User: How does a small helical protein grip a surface where oily and aromatic side chains lie among charged ones? That is the problem at this site on the transcriptional regulator MraZ.

Target sequence: MERFLGRHPKKIDAKGRVSIPAPFRAVLAHDGFEGLFCVRALWEPAVEAGGNALIAQIDAAVSGYDGFSPEHLHLAATLMGAGDTLSIDGEGRIVVPDWIREAAGITDEIVFVGLGQKFQFWAPEAFKAFEAKARAAAAELLARGREVRT

Starting minibinder: SAEERIREELRRLRLGQEYIASTYASGILWEAANDPDFSEEKLRERLDEMDYLDRLLAESTARRIAAIIAEARQ

Predicted structure:
């Protein structure tokens, strides 16, 4: 079972390109999608990326929207309109477009974060801050659970 | 076969629901970490949104499965 795992920091070069981590390239090769599909994360300041597995998930999720509900038409339009396919060159690099830089606050480095069937692009400091806050939130919930039990 | 087509519809339903759940899990964690107004009420609101989206997928899937069954009975 091929999975995107781990955190892989990579520098963006002077031509605006970044190498996809070798383990992630192996998963993409097994997946068989030509290129790299990218879509804005709905809430976090990150970009989701993957291949056929990610696209199939998104396509299945939006297939239930028939365009009749105004509330959910907005969500479907956001999911469908945010995607882009990037070319991967012969050396395993992509050119980082402006919309990814803007969406994730990326300047000169990307942290590639594996999430199993997909991965995310993060700015290094944004990801570090998020991890710290998420850890604090989890610790607070555990403390509340102990308090309630006592 | 009709059975194969029904299996594929159920597989797609699960796949879409997995994406919705994954998306909401990430979003809820982000809100909990970053929104000082995040509350049990907001969490319930997000879960209600997720449940509604799951129902829309199930309804669409049911219509497609019903069509498969009707075709097989002609």
């Amino acid at each position: 079972m091929e999975r995107f795992l781990g955190r892989h920091p990579k520098k963006i070069d002077a031509k605006g390109r970044v190498s996809i981590p070798a383990p992630f390239r192996a998963v993409l090769a097994h997946d068989g999608f030509e290129g790299l599909f990218c879509v804005r994360a709905l809430w976090e300041p990150a970009v989701e990326a993957g291949g056929n597995a990610l696209i199939a998930q998104i396509d299945a999720a939006v297939s239930g929207y028939d365009g009749f509900s105004p509330e959910h038409l907005h969500l479907a339009a956001t999911l469908m309109g945010a995607g882009d396919t990037l070319s991967i060159d012969g050396e395993g690099r992509i050119v980082v477009p402006d919309w990814i830089r803007e969406a994730a606050g990326i300047t000169d480095e990307i942290v590639f974060v594996g999430l199993g069937q997909k991965f995310q692009f993060w700015a290094p400091e944004a990801f570090k801050a998020f991890e710290a806050k998420a850890r604090a939130a989890a610790a607070e919930l555990l403390a509340r659970g102990r308090e309630v039990r006592t | 076969s009709a059975e194969e087509r029904i299996r594929e519809e159920l597989r797609r339903l699960r796949l879409g629901q997995e994406y919705i759940a994954s998306t909401y899990a990430s979003g809820i964690l982000w809100e909990a970490a970053n929104d000082p107004d995040f509350s049990e009420e907001k969490l319930r609101e997000r879960l209600d949104e997720m449940d509604y989206l799951d129902r829309l997928l199930a309804e669409s899937t049911a219509r497609r499965i019903a069509a498969i069954i009707a075709e097989a009975r002609q």

Expert: It has to cover the nonpolar patches while giving nearby charges suitable partners. All structures and binding changes here are computed, not measured.

User: The first design mutates the binder Y to Q at position 24, W to F at 30 and L to F at 57. Y24 and W30 lie against target W43, W30 also meets target E44, P45 and F130, and L57 touches target A61. I claim this binds better. Agree?

Expert: Disagree; predicted binding is far worse, with no reliable placement. Shrinking two aromatics may uncover target W43, though no mutation is tested alone.

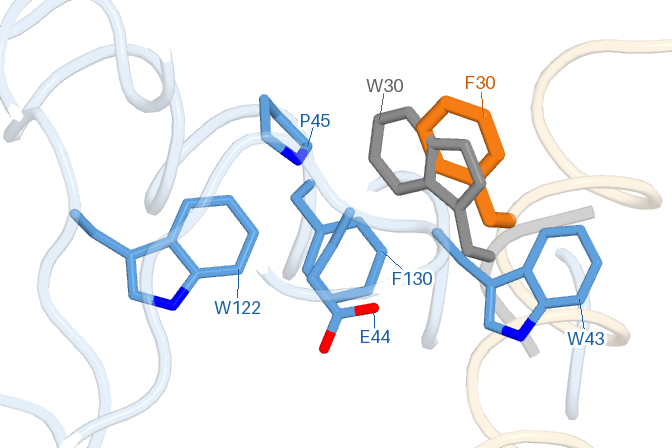
W to F at 30 near target W43, P45 and F130, with the old side chain gray, the new orange and target residues blue. Each close-up shows one of several predicted models, with close polar atoms joined by dashes; the text goes by what most predictions agree on, which may be fewer bonds.

User: Take E to R at 18, Y to H at 19 and L to W at 57. E18 grazes target Q57, Y19 rests on target Q57, I58 and A61, and L57 shares that alanine. Harmful or helpful?

Expert: Very harmful, apparently: the model finds no convincing complex. Histidine offers less nonpolar surface, and tryptophan may crowd the alanine.

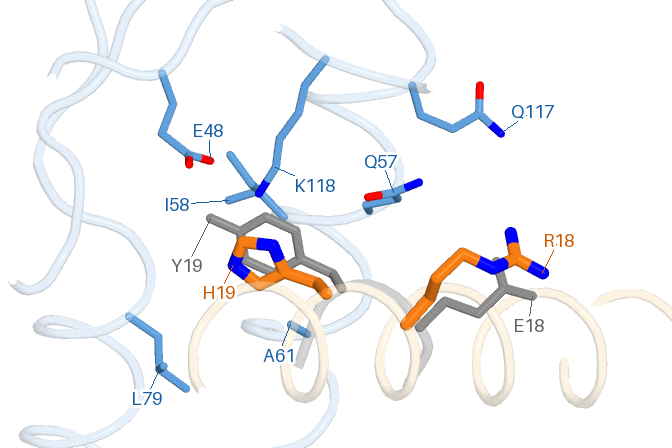
Y to H at 19 and E to R at 18, near target Q57, I58 and A61.

User: G16 skims target Q57, A60 and A61, and S22 hydrogen-bonds to target K118. With G to F at 16 and S to W at 22, should we expect improvement?

Expert: No, expect a steep decline and an uncertain binding mode. Both rings may be too bulky where the surfaces approach closely.

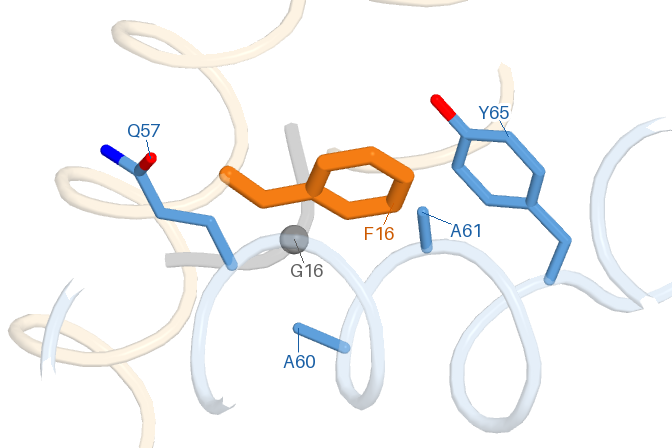
G to F at 16, near target Q57, A60 and A61.

User: Try Y to R at 19, E to M at 31 and L to K at 56. Besides Y19's patch, E31 brushes target W43 and L56 contacts target Y65. A better binder, I say.

Expert: Disagree; it is predicted to be much weaker, without a trustworthy fit. Placing charges on two nonpolar contacts is probably costly.

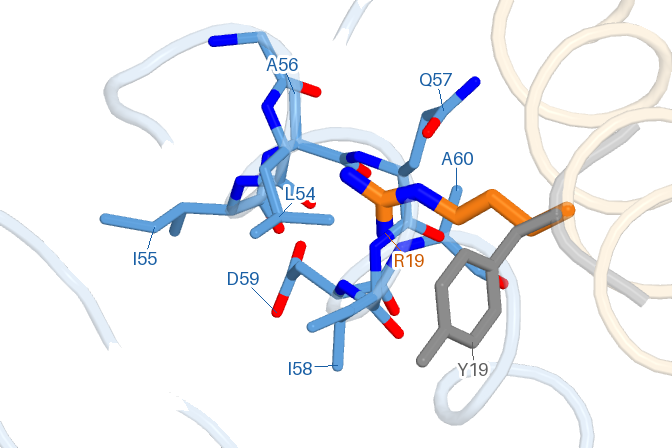
Y to R at 19, overlaid on the earlier pose, near target Q57 and I58.

User: Do S to M at 26, A to S at 33 and E to N at 40 help or harm? S26 just reaches target E44, A33 meets target K133, and E40 has no steady partner.

Expert: They help, by prediction, making this the current lead. M26 lies against target E44 and L115, S33 meets target F130, and N40 remains unpartnered. Methionine plausibly fills space that serine leaves empty.

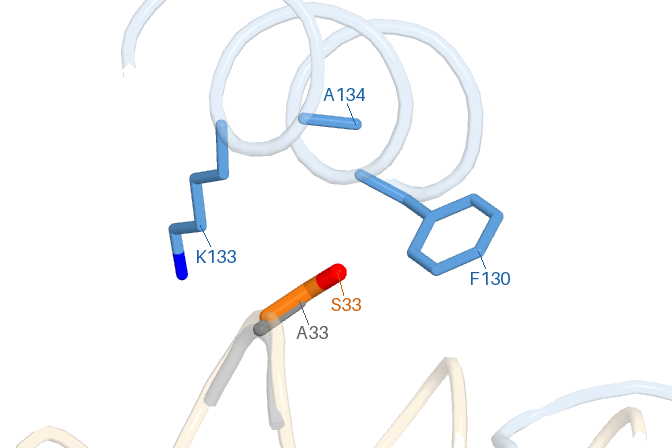
A to S at 33, near target F130 and K133.

User: Would L to F at 15, E to V at 18 and S to A at 60 improve that lead? L15 covers target A56, Q57 and A60, E18 grazes target Q57 and Q117, and S60 touches target G64 and hydrogen-bonds to target S63's backbone.

Expert: No, expect a decline. F15 loses target A60, V18 only brushes target Q57, and alanine cannot make serine's hydrogen bond. These losses may outweigh gains elsewhere.

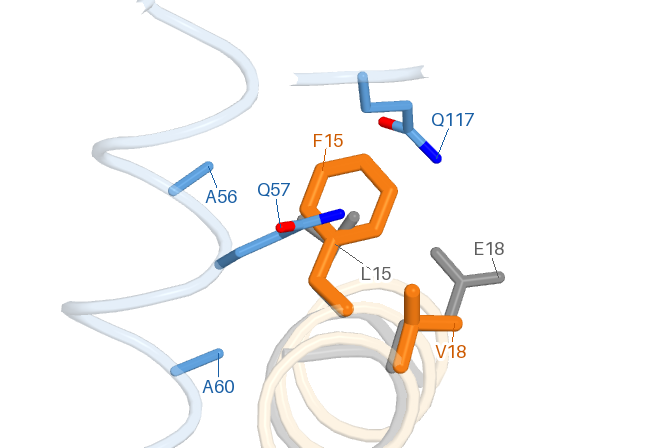
L to F at 15 and E to V at 18, near target A56, Q57 and A60.

User: Consider G to D at 16, E to D at 18 and L to V at 53. The first two touch lightly around target Q57, while L53 leans on target L75. My claim is tighter binding.

Expert: Disagree; the prediction is far worse. V53 loses steady contact, both aspartates only skim the target, and binder R12 loses its salt bridge to target D59. Aspartate at 16 may disturb the first helix's seating.

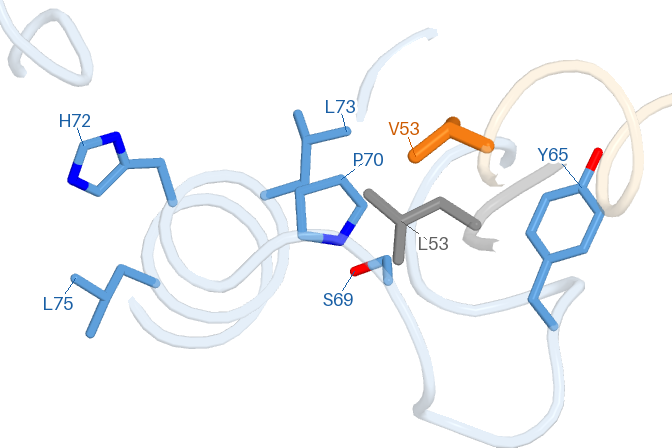
L to V at 53, near target H72 and L75.

User: What about G to H at 16, Y to V at 24 and R to N at 64? G16 faces target A60, Y24 covers target W43, and R64 grazes target S63. Harmful or helpful?

Expert: Strongly harmful, it seems, with no dependable modelled pose. Every design enlarging G16 fares badly, suggesting little room there, though other mutations always accompany it.

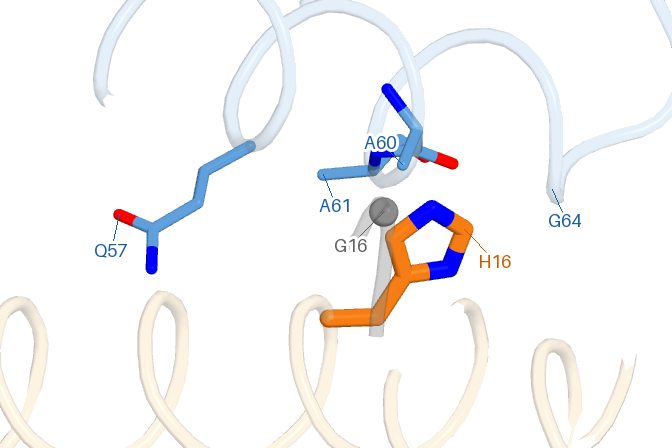
G to H at 16, near target Q57, A60 and A61.

User: D51 has no steady partner, and Y52 rests on target H72. Should D to E at 51 and Y to R at 52 improve things?

Expert: Yes, improvement is expected, and this becomes the current lead. R52 forms a salt bridge with target E71, a likely contributor, while E51 stays free. Binder A32 also gains target L141, and binder N40 and L43 gain target R144.

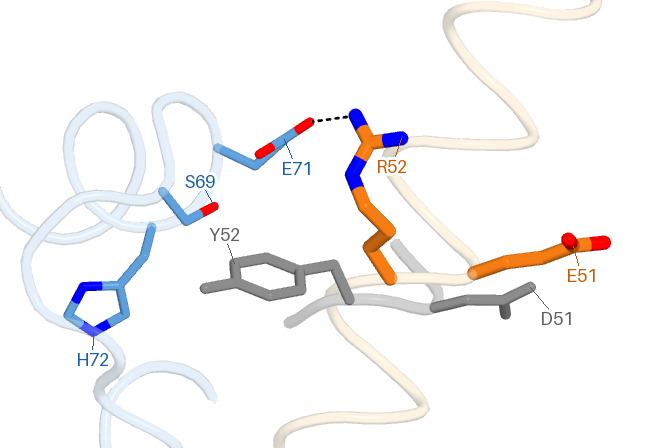
Y to R at 52 and D to E at 51, near target E71 and H72.

User: Now M to K at 26, S to P at 33 and L to Q at 43. M26 touches target E44, L115 and F130, S33 shares that phenylalanine, and L43 meets target L141 and R144. This beats the lead: agree?

Expert: Disagree; modelled binding falls sharply. K26 sits near the like charge of target K118, P33 shifts to target K133, and Q43 loses steady contact. Repulsion, helix distortion by proline and lost packing could all contribute.

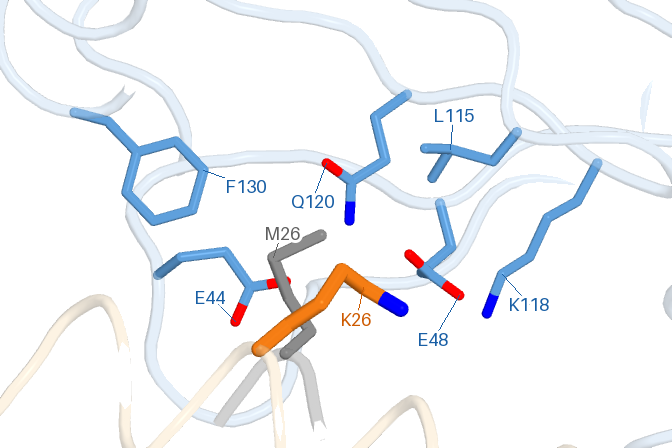
M to K at 26, near target E44, L115 and K118.

User: Are R to Y at 12, E to W at 18 and R to F at 52 harmful or helpful? The arginines pair with target D59 and E71, respectively, and E18 grazes target Q57.

Expert: Neither, apparently; predicted binding is about level, so the lead stays. Y12 hydrogen-bonds to target D59's backbone and covers target A60 and S63, F52 lies against target S69 and E71, and W18 hardly engages. New packing may offset both lost salt bridges.

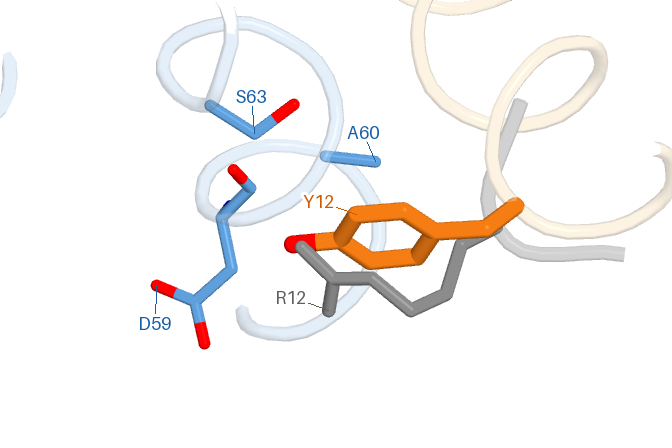
R to Y at 12, near target D59, A60 and S63.

User: Suppose we introduce E to A at 9, L to V at 53 and D to L at 54. Only L53 has steady contacts, with target E71, H72 and L75. Should binding improve?

Expert: Yes, improvement is expected, giving a new current lead. V53 keeps target E71 and H72, A9 and L54 remain unpartnered, and binder R12 gains hydrogen bonds to the target backbone at D59 and S63. The mutated residues' contacts don't explain the gain, and V53 also appears in a much poorer design.

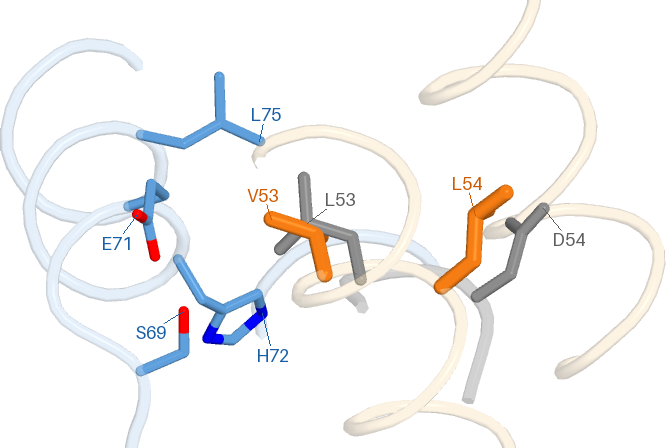
L to V at 53 and D to L at 54, near target E71, H72 and L75.

User: Take S to L at 33, L to D at 43 and R to F at 52. The old residues meet target F130, the L141 and R144 pair, and E71, respectively. I claim it binds better.

Expert: Disagree; it is predicted to be far worse, with no credible placement. F52 is tolerated in another design, so suspicion falls on crowding at 33 or a charge beside target L141.

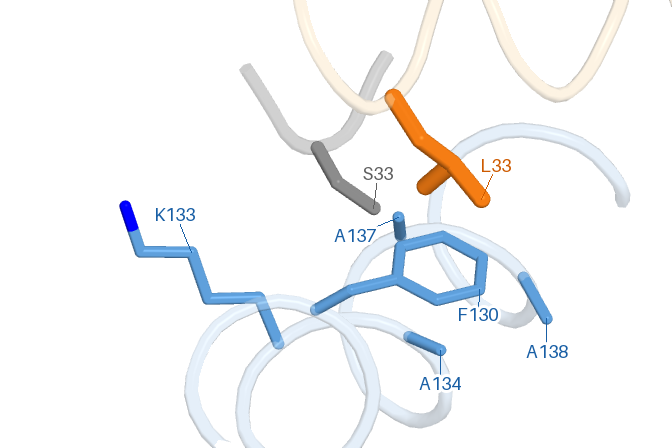
S to L at 33, overlaid on the earlier pose, near target F130, K133 and A134.

User: Do F to Y at 38, R to A at 46 and E to D at 49 harm or help? F38's backbone hydrogen-bonds to target R144, R46 brushes target W43, and E49 touches target E71.

Expert: They harm, according to the prediction. Y38 keeps the backbone bond, but A46 and D49 lose contact, probably being too short. Binder R12 also loses its bonds to the target backbone.

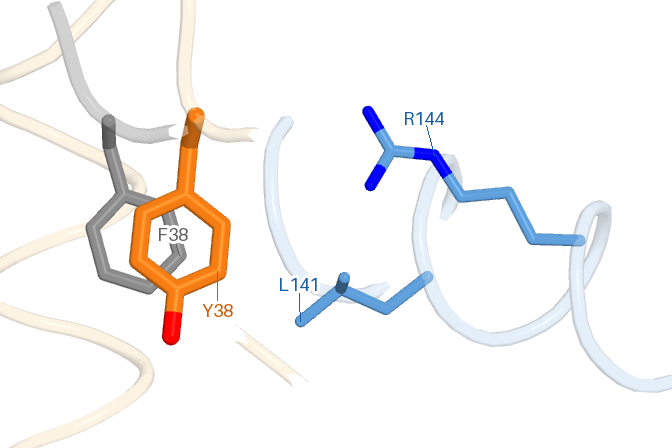
F to Y at 38, near target L141 and R144.

User: Should we expect gains from R to F at 12, W to R at 30 and S to Q at 60? R12 bonds to target D59 and S63, W30 nestles among target W43, P45, W122 and F130, and S60 hydrogen-bonds to target D66.

Expert: No, expect a large decline and no settled pose. Since a design with Y12 holds level, replacing tryptophan with a charge in that aromatic cluster seems the likelier cause.

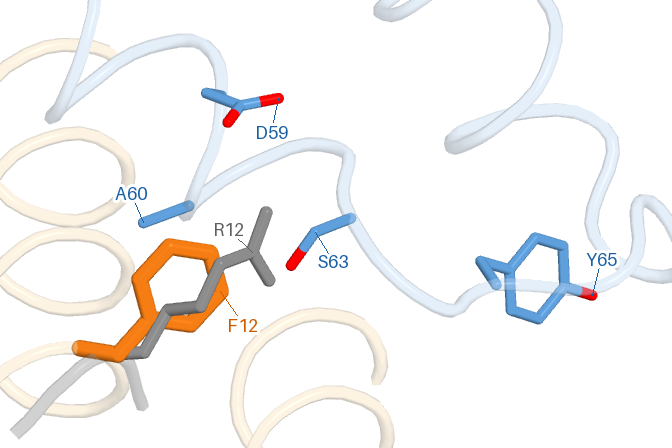
R to F at 12, near target D59, A60 and S63.

User: Consider R to L at 12 and R to K at 63, whose arginines pair with target D59 and D66. A better binder than the lead: agree?

Expert: Disagree; predicted binding is worse. L12 only grazes target A60, K63 has no steady partner, and packing on target Y65 thins. Both salt bridges disappear, seemingly with little to compensate.

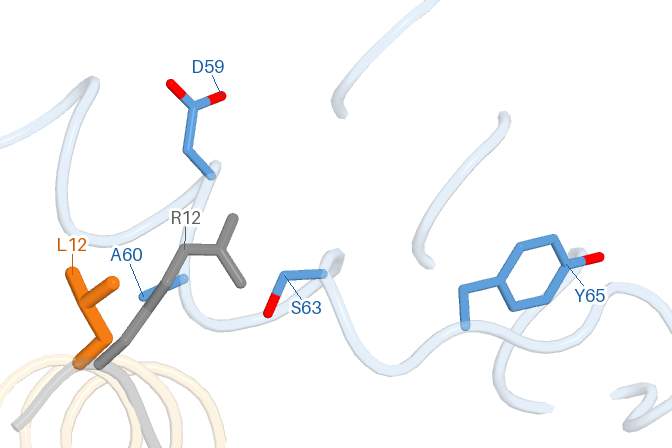
R to L at 12, near target D59, A60 and S63.

User: Which design is best overall, and what does this target want?

Expert: The best carries A9, M26, S33, N40, E51, R52, V53 and L54. It is predicted to bind far better than the start, with a confidently modelled interface.

Final sequence: SAEERIREALRRLRLGQEYIASTYAMGILWEASNDPDFSNEKLRERLDEMERVLRLLAESTARRIAAIIAEARQ

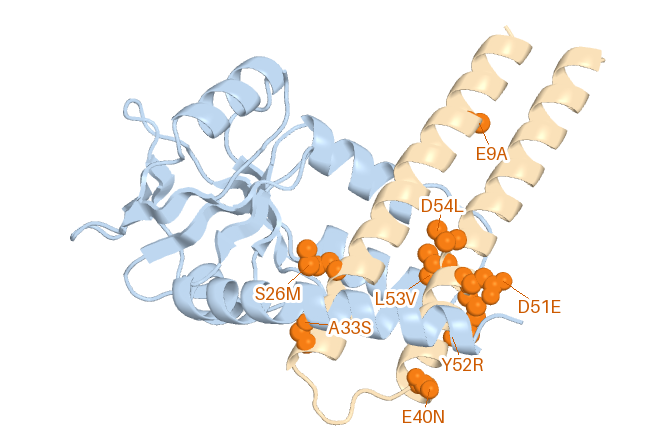
The final complex, with the target pale blue, the binder pale orange and side chains that differ from the start as orange spheres.

The predictions favor a nonpolar core on the binder: L15 and Y19 around target Q57, Y24 and W30 on target W43, M26 and L29 on target F130, L43 on target L141, and L56 and L57 on target Y65. Around it, they favor binder arginines at 12, 52 and 63, facing target D59, E71 and D66, plus serine at 60 for hydrogen bonding. Tyrosine at 12 with phenylalanine at 52 appears tolerable.

Because mutations come in groups, each preference is an inference. Still, the predictions favor keeping binder positions 16 and 33 small, and avoiding smaller side chains at the aromatic contacts, charges on the nonpolar patches, and a positive charge beside target K118.